# A nanobody against HY844_02720, edit by edit

Let's begin with an aspartate. It sits on a strand of our target, the nucleoid-associated protein HY844_02720 from Candidatus Berkelbacteria, on a face that mixes acidic side chains with valines. Nothing here is measured in a lab: every structure and every outcome is a computed prediction.

Here is the target: MAVPNFGQMKELYALQKKAKQLQKELKDMEIEAVSTGGEVTVVVSGEMKMVSVDINPEYLNTENKTKLENAIKDAVGQAMGRAQTESATRMQPLLKDMNLPGM

And here is the starting nanobody: EVQLVESGGGLVQPGGSLRLSCAASGFSLSSYFQSWVRQAPGKGLEWIGRILYNGYALYNPSLKSLVTISRDNSKNTLYLQMNSLRAEDTATYYCAREIPVPDRKDYYEIVADYWGQGTTVTVSS

Modelled complex:
């Protein structure tokens, strides 16, 4: 089993730094999505953490309870899907740069 | 009848701060989204941020640390607080009312339907 030399340790540190920067970029990224009926807007982070749920006040009444429940699911699904896509797109260059054998 | 009127622009020193106001009439700010947009001389429009029904604000990532959008619904007034101003922040600043509209198939897009006339900020020594 090979012992890392000084150059390999420097390369590993650089990769760790790039990964940490990507994580910060994803944490700070905000993705906005509106339900297909326009009732609800959600914001999620690039790490798919809920940031905000915003309901159009026109629909904030008991007659629209089911509509709002479905709209929330719809808007969250859209936002999470977009967050997943953004995360994958930004991760791809990092994975290519890692050049890790057998991985 | 719908109007948005920006104010508070002027000359400011680099490193200074400034708060712009956008007075709305003919509609309630709490019933719509609003945004701030700026245009530097000779440049295109640059989106600053948007405030939602619930008061949550999203920002252009390149400006997020320098600006804050807020709203006083009792005064029907939108604000843009700007800090640590630089020469490149010299621009005409516009507020806009925004609504979600259908765009493609099952997606909604948020678009501006009314704009103010703008207020000019100059950052210079």
């Amino acid at each position: 089993m090979a012992v890392p030399n000084f150059g390999q340790m420097k390369e590993l540190y650089a990769l760790q730094k790039k990964a940490k920067q990507l994580q910060k970029e994803l944490k700070d990224m905000e993705i906005e999505a509106v339900s297909t009926g326009g009732e609800v807007t959600v914001v999620v982070s690039g790490e798919m953490k809920m940031v905000s749920v915003d309901i159009n006040p026109e629909y904030l009444n008991t007659e629209n309870k089911t509509k709002l429940e479905n709209a929330i699911k719809d808007a969250v699904g859209q936002a999470m899907g977009r967050a997943q896509t953004e995360s994958a797109t930004r991760m791809q260059p990092l994975l290519k740069d890692m050049n890790l054998p057998g991985m | 009848e719908v109007q948005l009127v920006e104010s508070g622009g002027g000359l400011v020193q680099p490193g200074g701060s400034l708060r712009l106001s956008c007075a709305a009439s003919g509609f309630s700010l709490s019933s719509y989204f609003q945004s701030w947009v700026r245009q530097a001389p000779g440049k295109g429009l640059e989106w600053i941020g948007r405030i939602l029904y619930n008061g949550y604000a999203l920002y252009n990532p390149s400006l997020k640390s320098l600006v804050t959008i807020s709203r006083d619904n009792s005064k029907n007034t939108l604000y843009l607080q700007m800090n640590s101003l630089r020469a490149e922040d010299t621009a005409t600043y516009y507020c806009a009312r925004e609504i979600p509209v259908p765009d493609r198939k099952d997606y909604y897009e948020i678009v501006a339907d009314y704009w103010g006339q703008g207020t000019t900020v100059t950052v210079s020594s």

We number each chain sequentially, without an antibody scheme. Our aspartate is target Asp54, and the binder's CDR2 gathers Leu52, Tyr53 and Asn54 around it. Nearby, binder Arg50 pairs with target Glu32, while CDR3 lies over target Val34 and the following loop. Each candidate is built on, and compared with, the best so far, our working design.

## F33G/Y56Q

F33G/Y56Q is expected to reduce affinity sharply. In the starting design, CDR1's Phe33 rests on target Thr41, while binder Tyr56 hydrogen-bonds to target Glu30 and covers Val43, Val51 and Ser52. The candidate cannot be placed reliably. Losing two rings probably removes useful packing, though we cannot divide the blame.

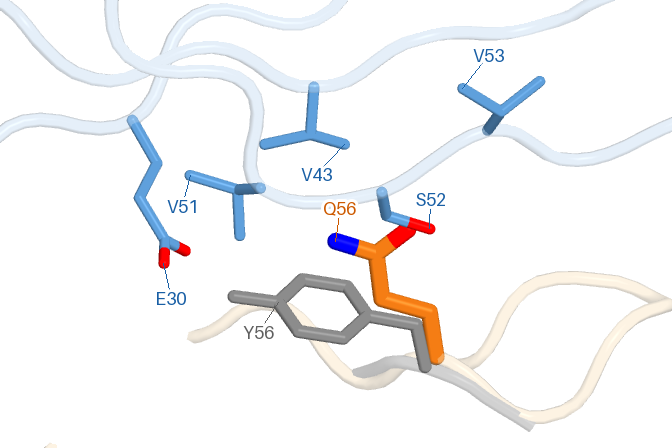
Y56Q laid onto the earlier pose, with the old side chain gray, the new one orange, and target Glu30, Val43, Val51 and Ser52 blue. Throughout, dashed lines are the polar contacts of just the one model drawn; the discussion ignores those that don't recur across predictions.

## R50Y/Y108L

With R50Y/Y108L, we expect a much weaker binder. Tyrosine cannot reproduce Arg50's salt bridge to target Glu32, and leucine lacks the flat ring that binder Tyr108 lays across target Val34, Thr36, Gly37 and Gly38. Either loss could matter; no dependable pose emerges.

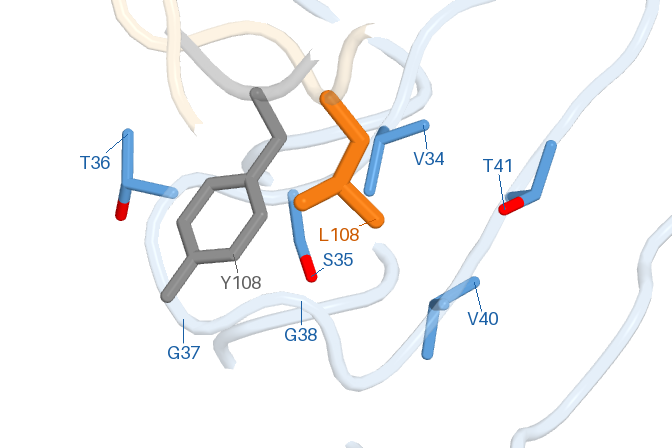
Y108L laid onto the earlier pose, beside target Val34 through Gly38.

## L52K/Y107D

L52K/Y107D is expected to be a far weaker binder too. Binder Leu52 packs against target Asp54, and Tyr107 against target Gln78. A lysine near an aspartate sounds attractive, but both edits trade packing surface for charge, which can be costly to bury. The new contacts remain uncertain.

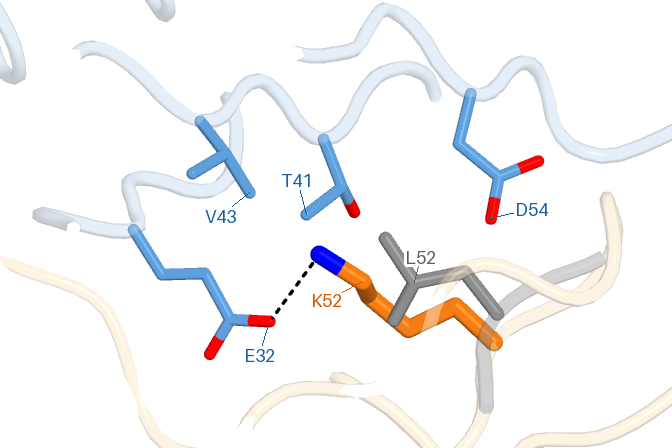
L52K among target Glu32, Thr41, Val43 and Asp54.

## Y56L/D106T

Next, Y56L/D106T is expected to reduce affinity greatly, and it yields no trustworthy pose. CDR3's Asp106 only grazes target Thr36 and Gln78, so suspicion falls on binder position 56. Leucine is hydrophobic, but offers neither tyrosine's broad ring nor a hydroxyl for target Glu30.

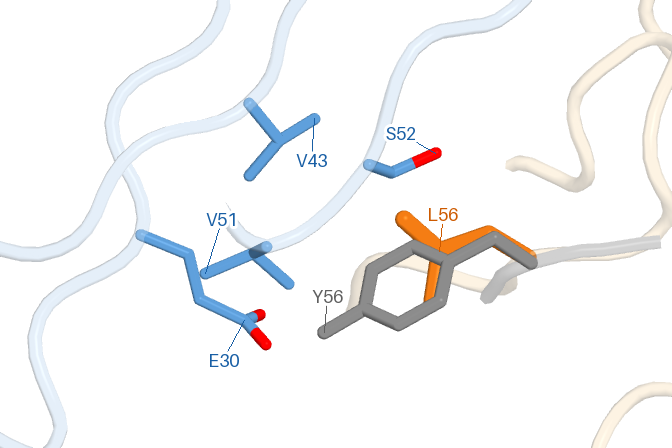
Y56L beside target Glu30, Val43, Val51 and Ser52.

## F33M/D103G

F33M/D103G is expected to enhance affinity, and both edits enter the working design. Where binder Phe33 leans on target Thr41, the more flexible methionine merely brushes target Asp54. CDR3 position 103 has no consistent contact before or after. The contacts don't explain the gain, although shedding a negative charge might suit this acidic face.

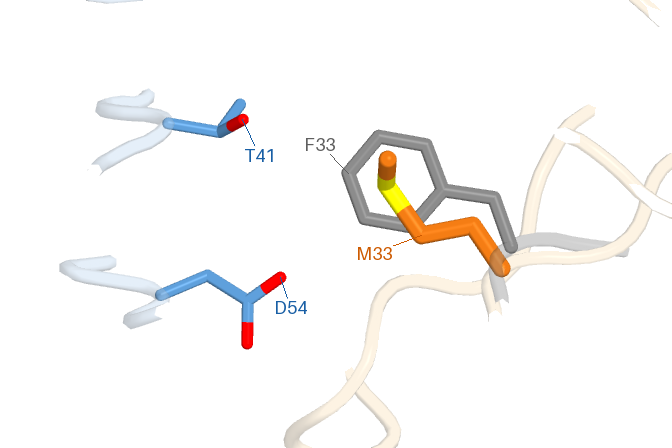
F33M near target Thr41 and Asp54.

## L52I/Y108T

From L52I/Y108T we expect a much weaker binder, with no clear placement. Isoleucine moves a branch closer to the backbone where binder Leu52 meets target Asp54. Threonine is probably too short to replace Tyr108 along target Val34 and its neighbouring loop.

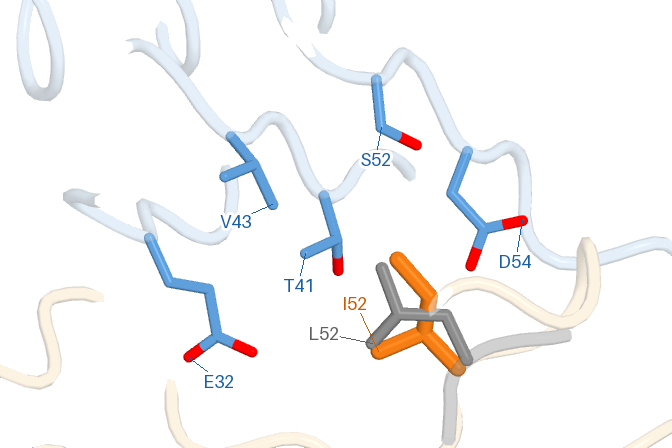
L52I with target Glu32, Thr41, Val43, Ser52 and Asp54.

## L52I/N54R

Pairing the edits as L52I/N54R is also expected to reduce affinity steeply. Binder Asn54 hydrogen-bonds to target Ser52 and the backbone of Val53, and its own backbone bonds to target Asp54. Arginine may be too long for that arrangement, but the pose is unresolved and isoleucine may contribute.

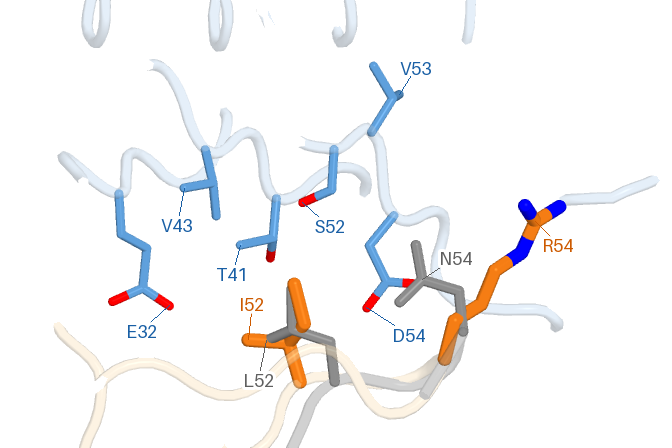
L52I/N54R near target Glu32, Ser52, Val53 and Asp54.

## L52H/K105I

L52H/K105I is expected to be a stronger binder, and it becomes the working design. Histidine keeps leucine's contact with target Asp54 and adds packing and a hydrogen bond to target Glu32; a polar ring plausibly suits the space between two acids. CDR3 position 105 goes from no lasting contact to skimming target Arg82.

The pose also shifts. Binder Met33 gains target Thr41, binder Pro102 gains target Thr36, binder Leu58 trades target Val43 for Glu30, and binder Tyr108 leaves target Val34 and Thr36. So we cannot credit histidine alone.

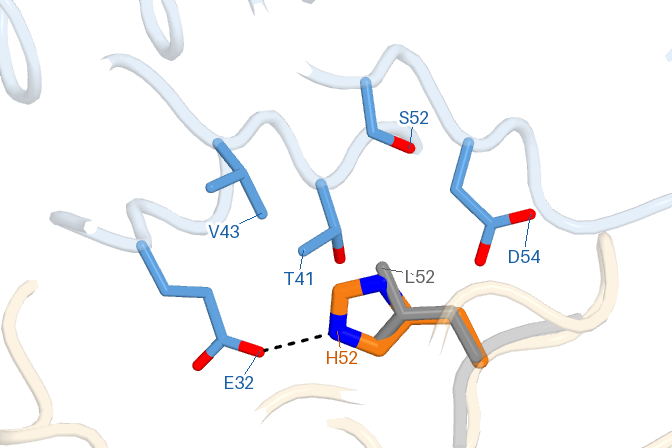
L52H among target Glu32, Thr41, Val43, Ser52 and Asp54.

## Y56R/V101T

We expect Y56R/V101T to reduce affinity. Arginine forms a salt bridge with target Glu30 but gives up tyrosine's packing, while CDR3 position 101 grazes target Val34 either way. Binder Asn54 exchanges its bonds to target Ser52 and Val53 for one to Asp54, and binder Met33 leaves target Thr41. A charge pair apparently cannot replace the ring's coverage.

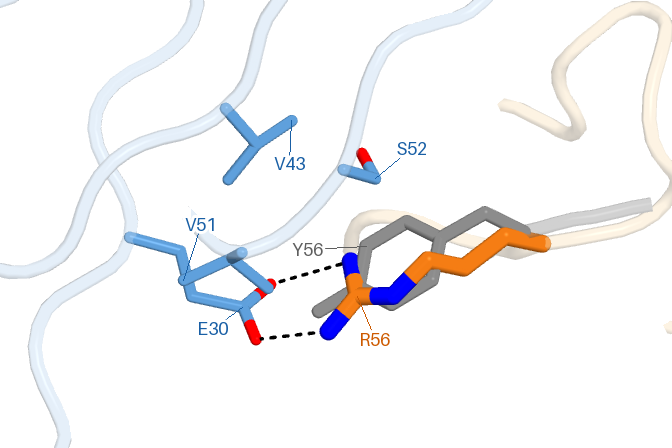
Y56R beside target Glu30, Val43, Val51 and Ser52.

## H52L/P102G

H52L/P102G is expected to be a much weaker binder. Leucine sits against target Thr41 and Asp54 but loses histidine's bond to target Glu32. In CDR3, proline's packing against target Thr36 fades to light contact, and glycine may loosen the loop.

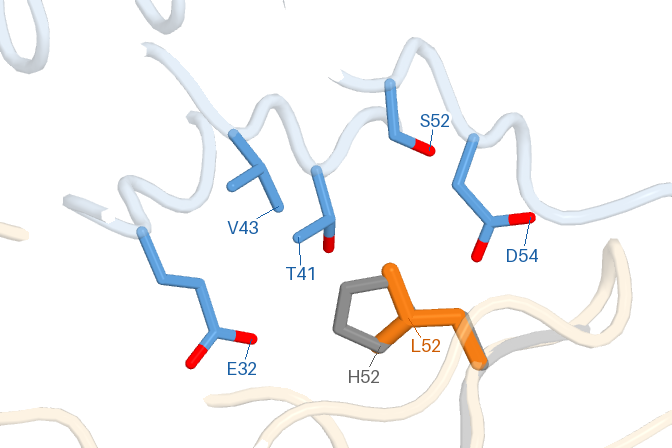
H52L with target Glu32, Thr41, Val43, Ser52 and Asp54.

## L58W/P102Q

For L58W/P102Q, the expectation is greatly reduced affinity, without a credible pose. Binder Leu58 lies against target Glu30 and Glu32, where tryptophan may be too bulky. Glutamine, meanwhile, removes the rigid proline that meets target Thr36.

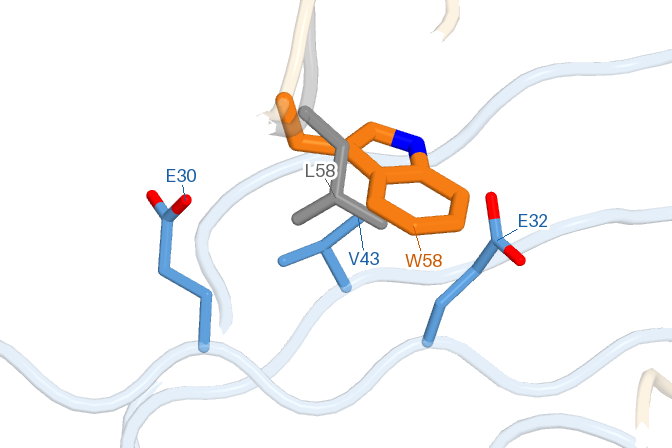
L58W laid onto the earlier pose, near target Glu30, Glu32 and Val43.

## H52S/N54V

H52S/N54V is expected to reduce affinity severely. Serine probably cannot span target Glu32 and Asp54 as histidine does, and valine's side chain cannot make asparagine's hydrogen bonds to target Ser52 and Val53. We have no reliable structure to check this against.

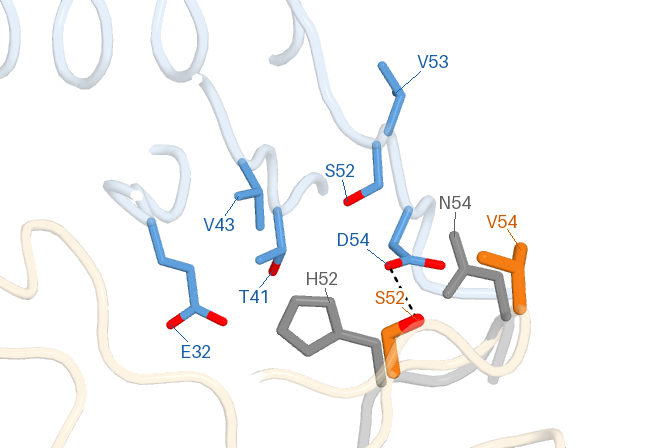
H52S/N54V near target Glu32, Ser52, Val53 and Asp54.

## Y53Q/I105Q

Y53Q/I105Q is expected to leave affinity about the same, so the working design stays. Binder Gln53 keeps the backbone hydrogen bond to target Asp54, but loses tyrosine's packing against target Asp54, Asn56 and Pro57 and its bond to Asn56. Binder position 105 drifts from target Arg82.

The pose shifts, and new packing on target Val34, Gly38 and Val43 may compensate. At binder position 53, the backbone seems to matter more than the ring.

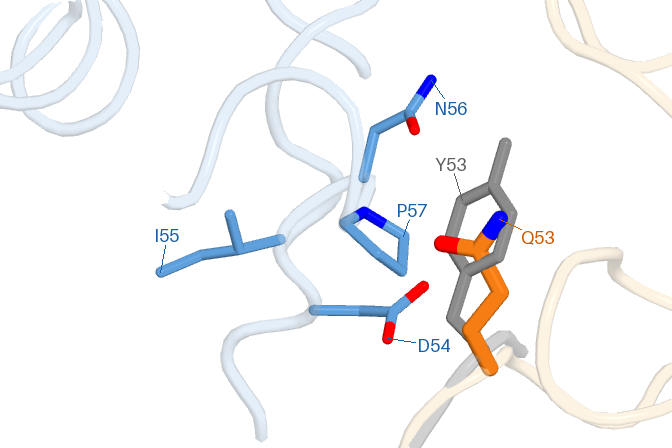
Y53Q alongside target Asp54, Ile55, Asn56 and Pro57.

## H52L/G103K

With H52L/G103K, we expect a far weaker binder. Leucine retains target Asp54 but again loses Glu32, and lysine gives up glycine's faint contacts with target Val34 and Gln78. As the pose moves, packing on target Thr41 and Thr36 goes too. Both returns to leucine point toward histidine's value, though neither isolates it.

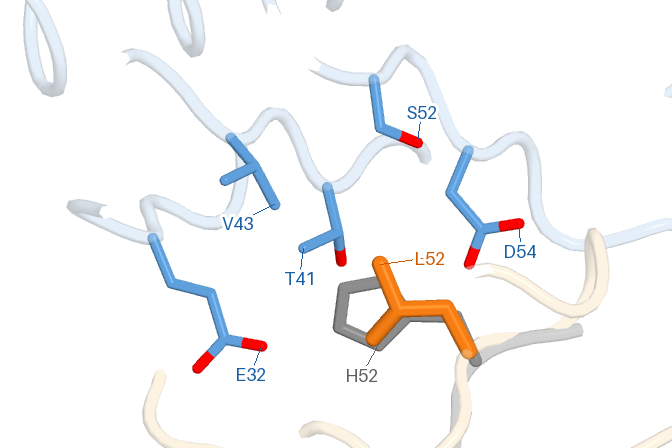
H52L amid target Glu32, Thr41, Val43, Ser52 and Asp54.

## I99K/A112G

I99K/A112G is expected to enhance affinity, and we carry both edits forward. Neither CDR3 position holds a steady contact before or after, but binder Ile105 gains a backbone hydrogen bond to target Arg82. The effect may be indirect, through loop shape or added positive charge near an acidic surface.

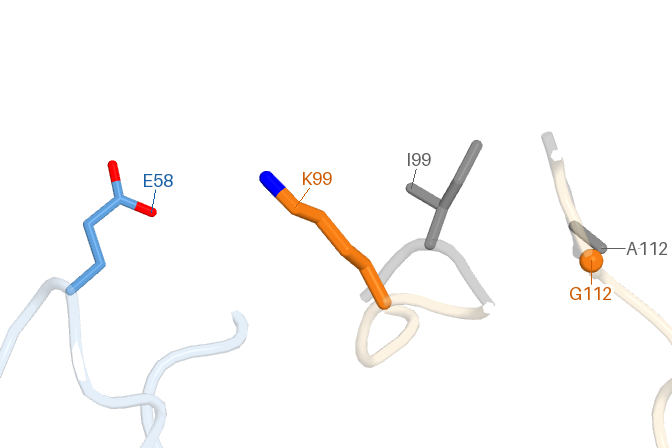
I99K/A112G shown with target Glu58.

## M33R/Y56H

M33R/Y56H is expected to be a weaker binder. Arginine keeps methionine's packing on target Thr41, hydrogen-bonds to it, and adds salt bridges to target Glu32 and Asp54. Histidine preserves the bond to target Glu30 and contact with Ser52, but uncovers Val43 and Val51. Binder Lys64 also swaps its salt bridge with target Glu30 for a bond to target Asp28's backbone. Those losses may outweigh the new charge pairs.

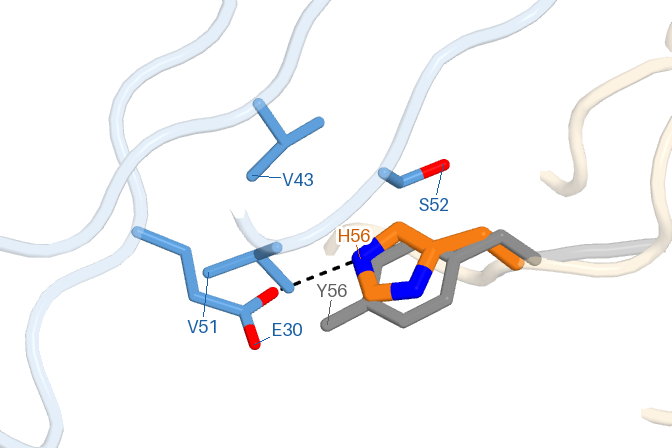
Y56H beside target Glu30, Val43, Val51 and Ser52.

## L58H/P102L

We expect L58H/P102L to reduce affinity heavily, and no convincing pose appears. A polar ring replaces the leucine against target Glu30 and Glu32, while the proline on target Thr36 becomes a less constrained leucine. These two binder positions again change together, so either could be responsible.

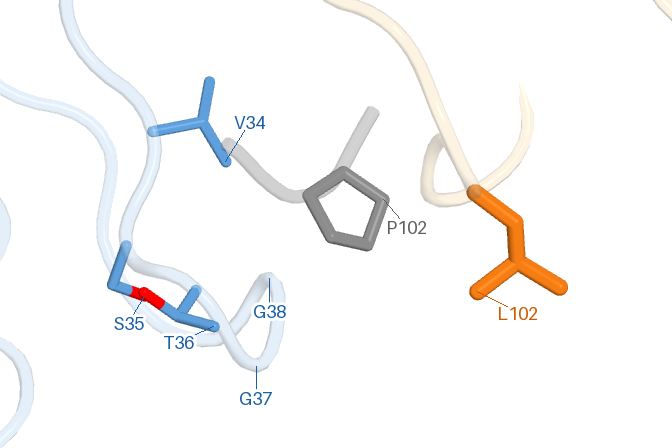
P102L laid onto the earlier pose, beside target Val34 through Gly38.

## F33M/L52H/I99K/D103G/K105I/A112G

Our best design overall carries these six edits and is expected to be a far stronger binder than the start, with a confidently predicted interface.

Here is its sequence: EVQLVESGGGLVQPGGSLRLSCAASGFSLSSYMQSWVRQAPGKGLEWIGRIHYNGYALYNPSLKSLVTISRDNSKNTLYLQMNSLRAEDTATYYCAREKPVPGRIDYYEIVGDYWGQGTTVTVSS

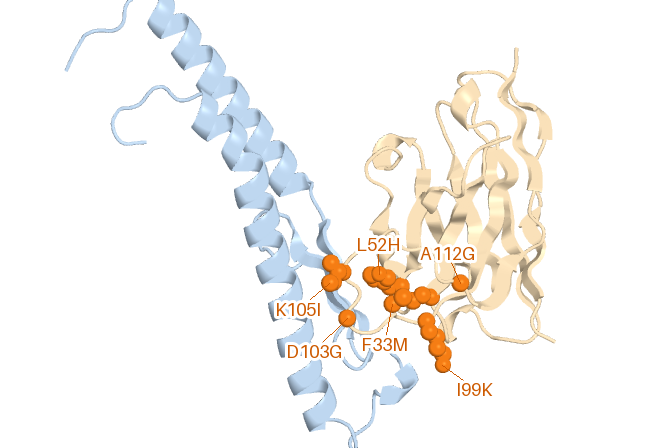
The final complex, with the target pale blue, the binder pale orange, and side chains that differ from the start as orange spheres.

So what does this target want? The predictions favor a CDR2 that combines hydrogen bonds with packing: His52 between target Glu32 and Asp54, a compact, polar Asn54 along the target strand, and Tyr56 reaching target Glu30 while covering Val43 and Val51. Binder position 53 can accept glutamine with its backbone bond intact.

Around that core, the favored design packs Met33 on target Thr41, Leu58 on the target's two glutamates, and Pro100 and Pro102 on target Val34 and Thr36. Binder Arg50 and Arg104 pair with target Glu32, and framework Lys64 with target Glu30. Glycines at binder positions 103 and 112 and lysine at 99 accompany predicted gains, though edits always come in pairs, so individual credit remains an inference.

The predictions argue against replacing binder Tyr56, stripping the hydrogen-bonding groups from binder positions 52 and 54, or disturbing binder Leu58 and Pro102 together. Even on this acidic face, they favor keeping the valines covered over adding another salt bridge.